The target is a DUF732 domain-containing protein from Rhodococcus trifolii.

Target sequence: MEFLQYLYPGATTFVQAVSEVFPFTTEDQAQSFVGYAIGLCAVEENAGAGVVESLRETTPVEFEKNYGLAITQDVANVVVDRYGSVCEEG

Starting minibinder: SNLSPEEQIEVETAETVKKLKRAATRILERQLKEVKKFSEGERARLTALAKKNFENHLKLIEFAREILLQ

In silico complex, binder last:
Amino acid sequence: MEFLQYLYPGATTFVQAVSEVFPFTTEDQAQSFVGYAIGLCAVEENAGAGVVESLRETTPVEFEKNYGLAITQDVANVVVDRYGSVCEEG
Amino acid sequence: SNLSPEEQIEVETAETVKKLKRAATRILERQLKEVKKFSEGERARLTALAKKNFENHLKLIEFAREILLQ
């Protein structure tokens, strides 16, 4: 899907990185990861990188609550390591 | 001010949460504006996506609030 990629050019690179550890079955799954990353960008900007880092260990729980999608800690680590590529707005 | 350390953290956290909520609203508004550039057949789905991301963004803000109050 190209919707969020128009607003966030780095979302393509982020989705590619996540796809190496999580096999997307729908475009909406990929967009859920981008949506979560956009949220992390806002948290970093307004609350600091330390708060984002605290979310690392809880991201699997929060992601499942938020999107109904079970992810492993390995997948969550990629999200928290790579969300920064999404943060530059187009 | 004569706020205790705990009260000062609560005030600062509330101000940060306000900033986070304003950012979430701005992000939603940008996405909804972009949706208007898509075909009529896509707009309902993309609007729902933008709104779902906003609702989940609010949940992330609440988690951040809990961290900041520790």
């Amino acid at each position: 899907m190209e919707f969020l990629q128009y607003l966030y050019p780095g979302a393509t690179t982020f989705v590619q990185a996540v796809s190496e550890v999580f096999p997307f079955t729908t475009e909406d799954q990929a967009q859920s990861f981008v949506g979560y990353a956009i949220g992390l960008c806002a948290v970093e900007e307004n609350a600091g990188a330390g708060v984002v880092e605290s979310l690392r260990e809880t991201t699997p729980v929060e992601f499942e609550k938020n999107y109904g999608l079970a992810i492993t800690q390995d997948v969550a680590n990629v999200v928290v390591d790579r969300y920064g590529s999404v943060c530059e707005e187009g | 001010s004569n706020l205790s350390p705990e009260e000062q953290i609560e005030v600062e956290t509330a101000e940060t949460v306000k900033k986070l909520k304003r950012a979430a609203t701005r992000i939603l508004e940008r996405q909804l504006k972009e949706v208007k550039k898509f075909s009529e057949g896509e707009r309902a789905r993309l609007t729902a996506l933008a709104k779902k991301n906003f609702e989940n963004h609010l949940k992330l803000i609440e988690f951040a609030r809990e961290i900041l109050l520790q």

All structures here are computer models, and every binding outcome is a prediction drawn from them rather than a measurement.

The first candidate is Gln31Tyr, in the binder's first helix, where the glutamine rests against the target's Phe3, Leu4 and Leu7. If this substitution goes ahead, the reference (for now, the starting design) is predicted to be by far the better binder. The tyrosine keeps those contacts and adds the target's Tyr8, but binder Arg30 stops packing against target Glu89 and binder Asn53 leaves target Gly35. A rigid ring may be too bulky to fit here without disturbing the rest of the interface.

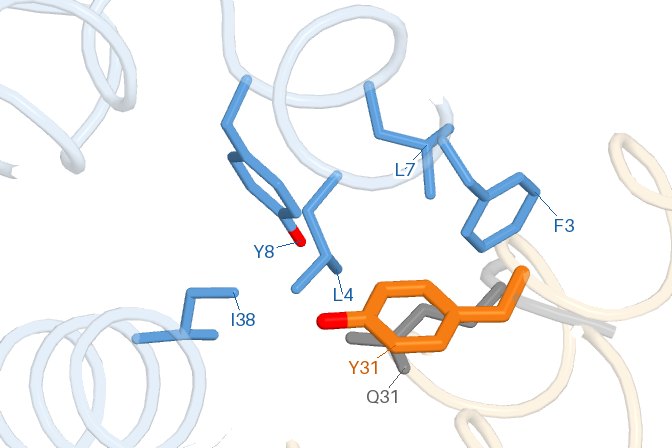
Gln31Tyr beside the target's Phe3, Leu4, Leu7 and Tyr8, with the old side chain in gray, the new one in orange and target residues in blue. In every panel, a dashed line is a polar contact in that particular model; the text goes by what most predictions agree on, which may be fewer bonds.

Glu34Arg reverses a charge one turn along the same helix, where the glutamate lies against the target's Phe3, Tyr6 and Leu7. The prediction amounts to a large setback. The arginine hydrogen-bonds to the backbone of Leu7 and reaches Pro9, but leaves Phe3 and Tyr6. The new bond probably cannot repay the lost packing on those aromatic rings.

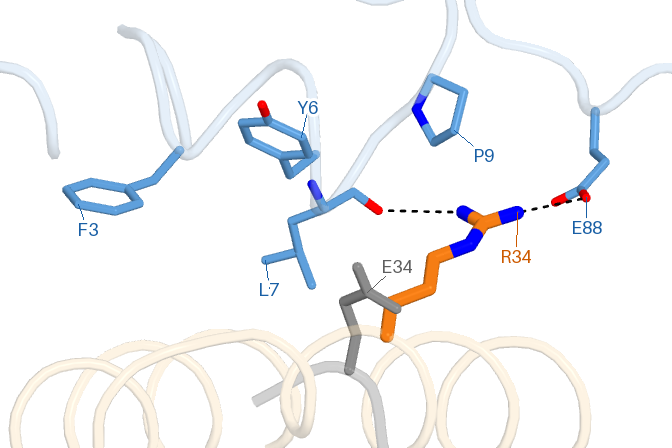
Glu34Arg with the target's Phe3, Tyr6, Leu7 and Pro9.

Asn53Lys is in the binder's second helix, where the asparagine sits against target Gly35. This candidate is predicted to fall far short of the reference. The model cannot place it on the target with confidence, so there are no new contacts to read. Glycine lets a neighboring helix come very close, and a long, charged lysine may not fit in that gap.

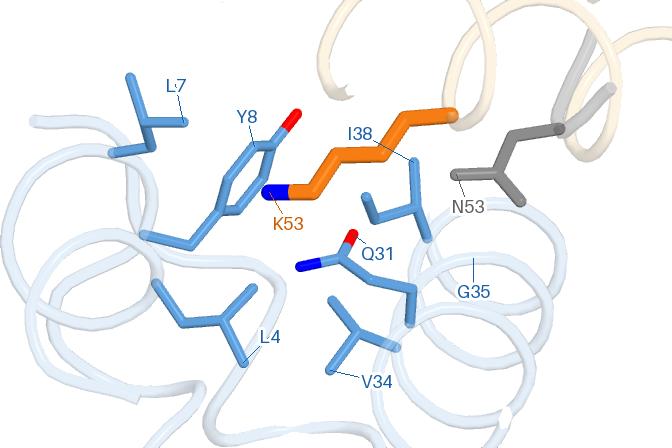
Asn53Lys near the target's Gln31, Val34, Gly35 and Ile38.

Gln31Leu puts a hydrocarbon side chain in place of the binder glutamine that touches target Phe3, Leu4 and Leu7. Predicted binding is much worse, and no reliable bound arrangement emerges. Leucine looks like a natural match for such greasy neighbors, so shape may be the problem: it branches closer to the backbone than glutamine and has less reach.

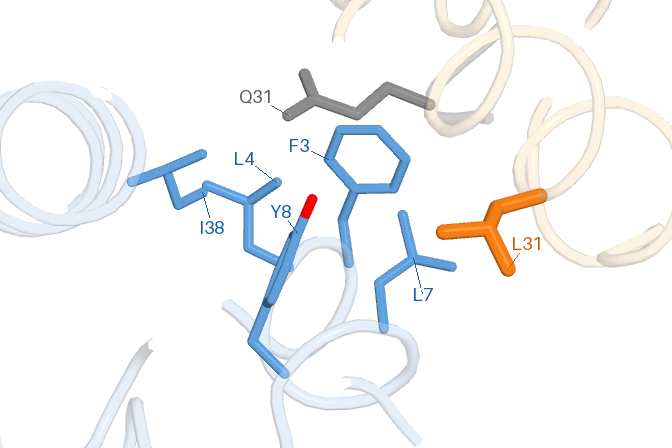
Gln31Leu, overlaid on the earlier design's pose, with the target's Phe3, Leu4, Leu7 and Tyr8.

Lys52Pro replaces a second-helix lysine that leans on the target's Tyr67. With this substitution, the reference is expected to remain much the stronger binder. The candidate's position on the target is uncertain. Proline cannot donate a backbone hydrogen bond and tends to kink a helix, so the damage is probably to the binder's own structure.

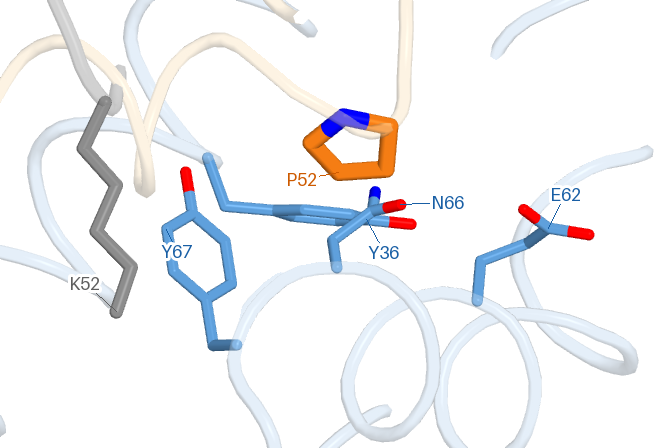
Lys52Pro, superimposed on the earlier design's pose, near the target's Tyr36, Asn66 and Tyr67.

Arg30Lys keeps the positive charge at a first-helix position where arginine packs against target Glu89 and forms a salt bridge with it. This computes as a roughly neutral change. The lysine gives up Glu89 and settles against target Leu7, which suggests that the salt bridge is worth little or that the new packing makes up for it. The starting design stays the reference.

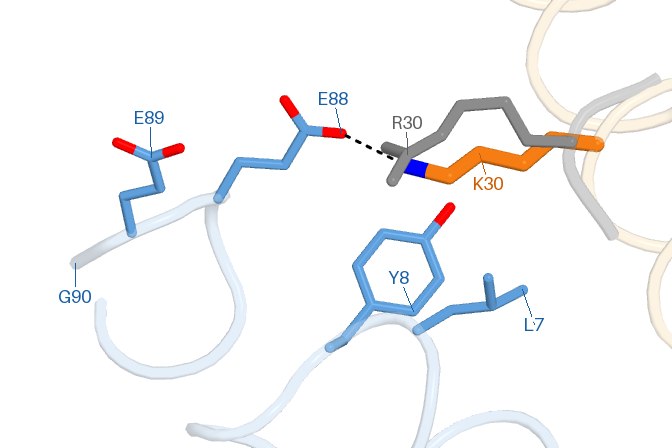
Arg30Lys with the target's Leu7, Tyr8 and Glu89.

Val35Ala trims a first-helix side chain that touches the target's Phe3. The candidate is predicted to outperform the reference. Alanine still touches Phe3, while binder Arg30 gains a hydrogen bond to the backbone of target Leu7 and binder Leu49 picks up target Leu4. Some contacts go, including that of binder Asn53 with target Gly35. Alanine suits a helix better than β-branched valine, and its smaller size may let this end of the binder seat more comfortably. Val35Ala is carried forward as the new reference.

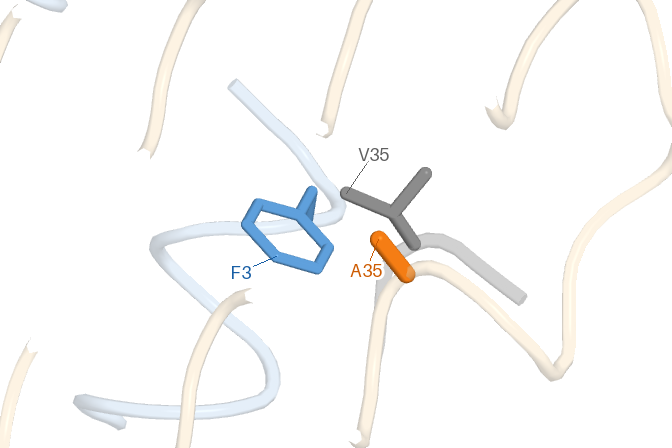
Val35Ala next to the target's Phe3.

Leu60Arg changes a second-helix leucine that nestles among the target's Tyr36, Gly39, Val43 and Leu55. The modeled verdict is a steep loss of binding. Arginine keeps those neighbors and adds a salt bridge to target Glu62, although binder Arg30 loses its hydrogen bond to the target backbone. Pushing a charge into a largely nonpolar pocket likely costs more than the salt bridge returns.

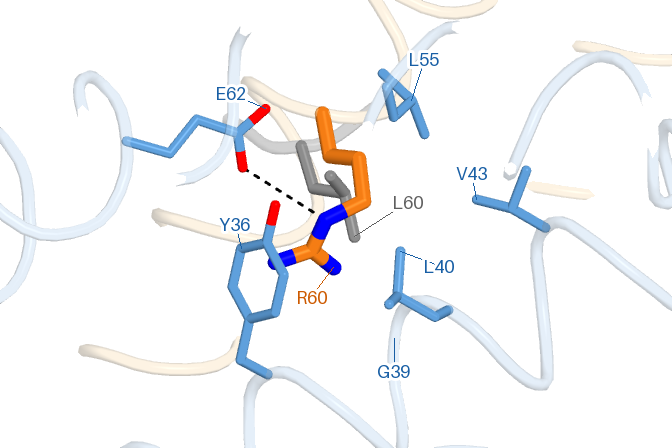
Leu60Arg among the target's Tyr36, Gly39, Val43, Leu55 and Glu62.

Ala23Gly removes a methyl group in the first helix that only grazes the target's Ala42 and Asn46. If it is adopted, the reference is predicted to be the better binder. Glycine makes no lasting contact with the target, and nearby binder Lys19 comes away from Asn46. With so little direct contact to lose, a loosened helix is a plausible explanation.

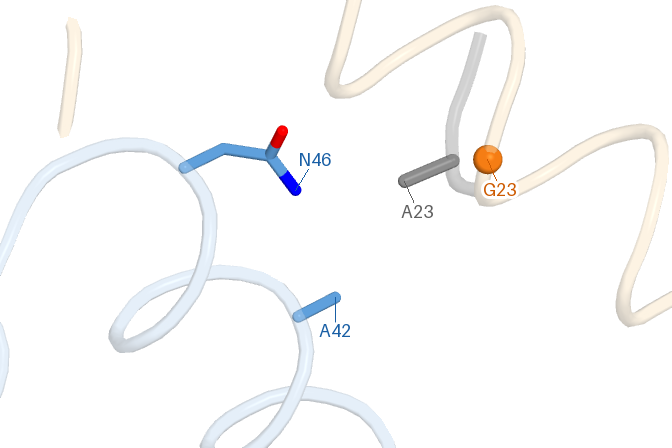
Ala23Gly opposite the target's Ala42 and Asn46.

Thr16Gln lengthens a residue earlier in that helix, where threonine packs against target Ala47. In the model, this is a setback. Glutamine only brushes Asn46 and Ala47, and binder Leu60 loses touch with target Val43. The compact threonine seems to fill this spot better than a longer, more mobile polar chain.

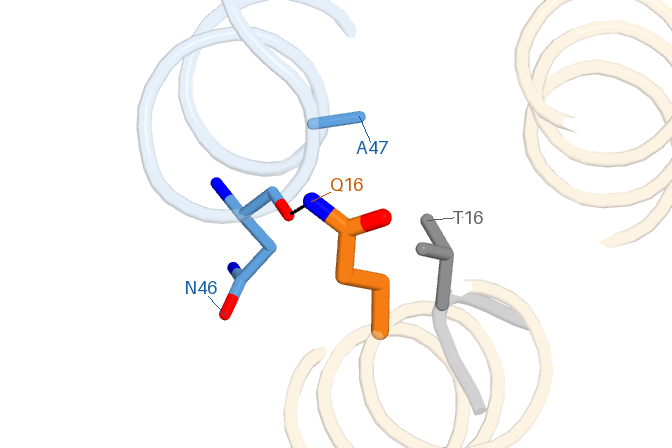
Thr16Gln with the target's Asn46 and Ala47.

Leu20Gln swaps in a polar side chain one turn on, where the binder's leucine covers the target's Val43 and Asn46. Its predicted standing is far below the reference, and the model finds no convincing way to dock it. The likely reason is that leucine shields Val43 from water, whereas an amide would need hydrogen-bond partners that valine's side chain cannot offer.

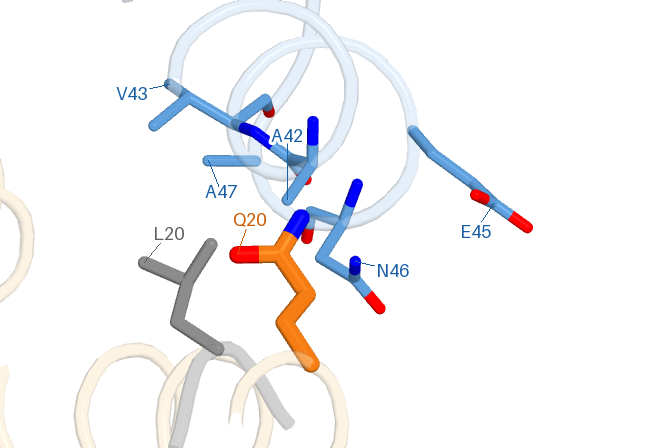
Leu20Gln, laid over the earlier design's pose, with the target's Ala42, Val43 and Asn46.

Ile27Trp enlarges the first-helix residue that meets the target's Ile38. Computed binding worsens sharply. Tryptophan stays on Ile38 and hydrogen-bonds to target Tyr8, but binder Arg30 loses both its packing and its hydrogen bond with target Leu7, and binder Lys19 leaves target Asn46. Losses on both sides of the substitution suggest that the large ring props the helix out of position.

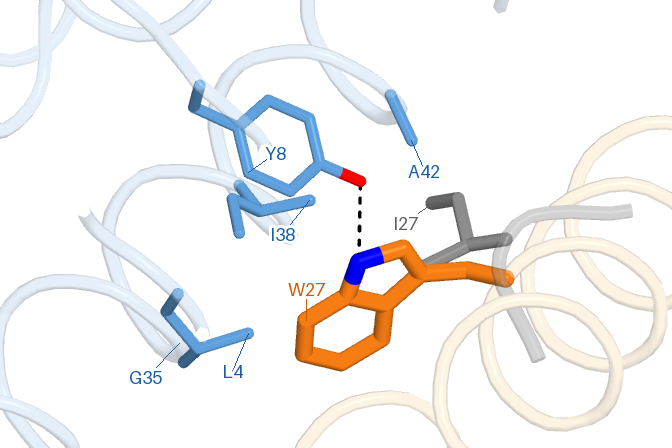
Ile27Trp with the target's Leu4, Tyr8, Ile38 and Ala42.

Gln31Glu adds a negative charge with almost no change of shape, at a binder glutamine that now touches target Phe3 and Leu7. If this goes ahead, the reference is expected to be about matched. Glutamate holds both contacts and hydrogen-bonds to target Tyr8, while binder Glu34 slips off Phe3. Together with the tyrosine and leucine results, this suggests that shape matters more than charge here. The substitution is not kept.

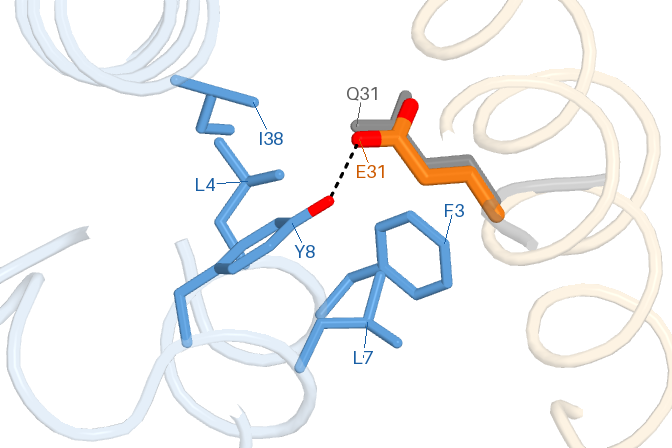
Gln31Glu with the target's Phe3, Leu7 and Tyr8.

Ala23Arg puts a long, charged side chain where the binder's alanine lightly touches target Ala42 and Asn46. The predicted result is a step backward. Arginine merely skims those residues and Glu45, with no salt bridge. As with glycine, binder Lys19 loses target Asn46 and binder Leu60 loses target Val43. Alanine may be the size that steadies this helix without crowding the target.

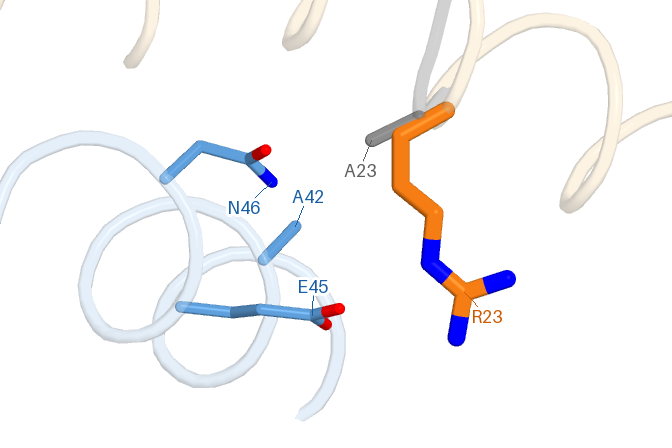
Ala23Arg near the target's Ala42, Glu45 and Asn46.

Leu60Tyr brings an aromatic ring to the binder position enclosed by target Tyr36, Gly39, Val43 and Leu55. It is predicted to underperform the reference by a wide margin. Tyrosine retains the other neighbors but misses Leu55. Since arginine also fares badly, the pocket appears to need a side chain that is both nonpolar and the right shape, and a flat ring with a hydroxyl is a poor substitute.

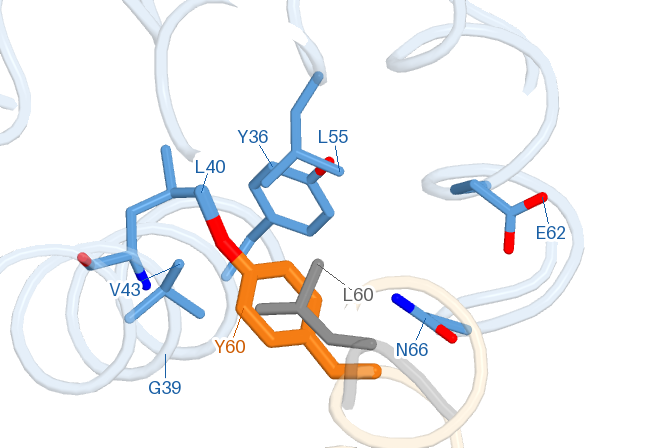
Leu60Tyr among the target's Tyr36, Gly39, Val43 and Leu55.

Asn56Phe replaces a second-helix asparagine that packs against the target's Asn66 and Tyr67 and hydrogen-bonds to the backbone of Asn66. The verdict from the model is weaker binding. Phenylalanine spreads farther, adding target Tyr36 and Glu62, but cannot make the hydrogen bond, and binder Lys59 loses its contact with Asn66. A small polar residue probably suits this partly polar surface better.

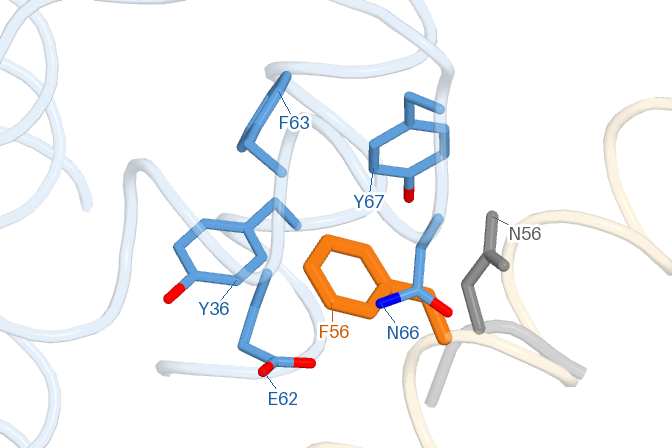
Asn56Phe with the target's Tyr36, Glu62, Asn66 and Tyr67.

Leu60Ala shortens the binder leucine that contacts target Tyr36, Gly39, Val43 and Leu55. With this change, the reference is predicted to be the far better binder. The binder shifts on the target, leaving the alanine against target Ile38 and pulling binder Ala35 away from target Phe3. A methyl group presumably cannot fill the pocket, which points to Leu60 as an anchor that sets the whole orientation.

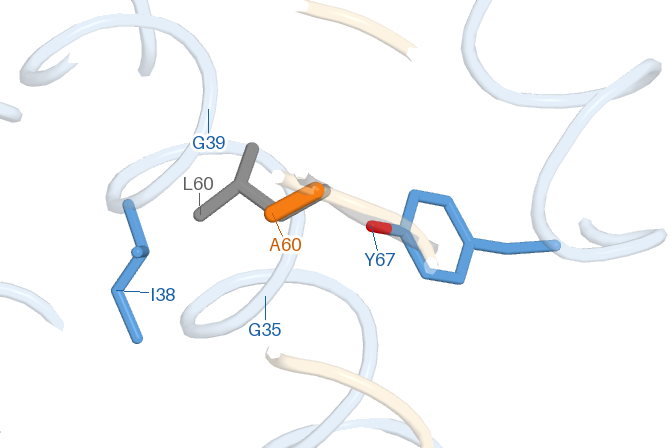
Leu60Ala, with the old binder laid onto the new pose, near the target's Gly35, Ile38, Gly39 and Tyr67.

Gln31Met exchanges the binder's amide for a thioether at the position touching target Phe3 and Leu7. The prediction is an improvement. Methionine keeps the same partners, while binder Asn56 stops packing on target Asn66 and binder Ile67 on target Val51, so the contacts alone do not explain the gain. Methionine probably combines the reach and flexibility of glutamine and glutamate, which leucine and tyrosine lack, with a nonpolar surface better suited to these neighbors. It is carried forward.

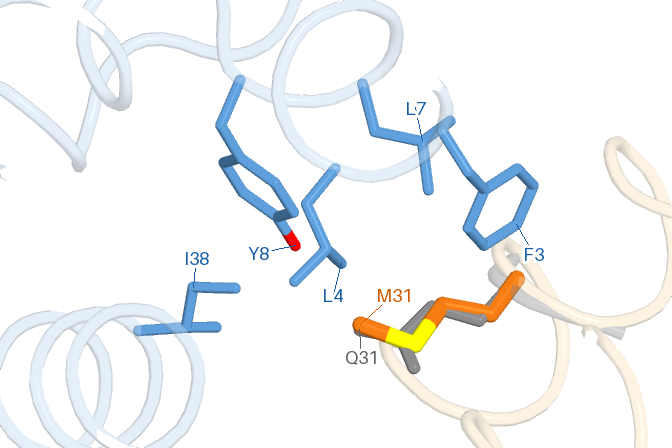
Gln31Met with the target's Phe3, Leu4, Leu7 and Tyr8.

The best design overall is Val35Ala+Gln31Met, which has a confidently modeled interface and is predicted to bind better than the starting design.

Final sequence: SNLSPEEQIEVETAETVKKLKRAATRILERMLKEAKKFSEGERARLTALAKKNFENHLKLIEFAREILLQ

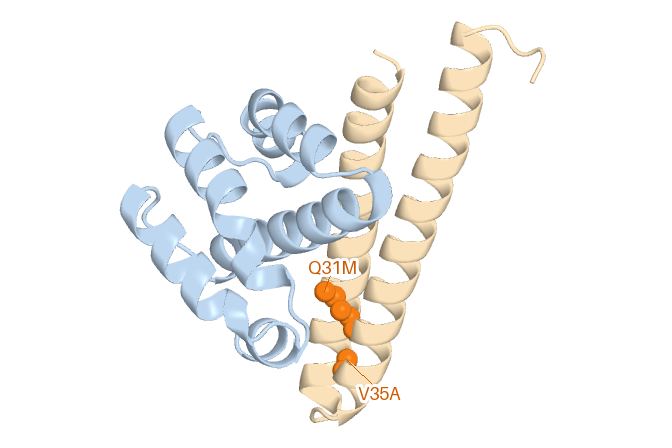
The final complex, with the target in pale blue, the binder in pale orange and the side chains that differ from the start as orange spheres.

The predictions favor a binder that covers the target's nonpolar patches with closely fitted side chains. At the target's Phe3 and Leu7, that means a flexible, unbranched methionine at binder position 31 and a small alanine at 35, with Glu34 retained against target Tyr6 and Leu7. Farther along the interface, the models prefer binder Leu60 in the pocket around target Tyr36, Gly39, Val43 and Leu55, binder Leu20 over target Val43, and binder Ile27 against target Ile38.

Around these, the predictions favor keeping the binder's compact Thr16, Ala23, Asn53 and Asn56, while position 30 accepts arginine or lysine. They argue against aromatic rings at 27, 31, 56 and 60, leucine at 31, alanine at 60, polar or charged replacements for the leucines at 20 and 60, and glycine or proline within the helices. A new hydrogen bond or salt bridge is not enough to improve predicted binding when it comes at the expense of that close fit.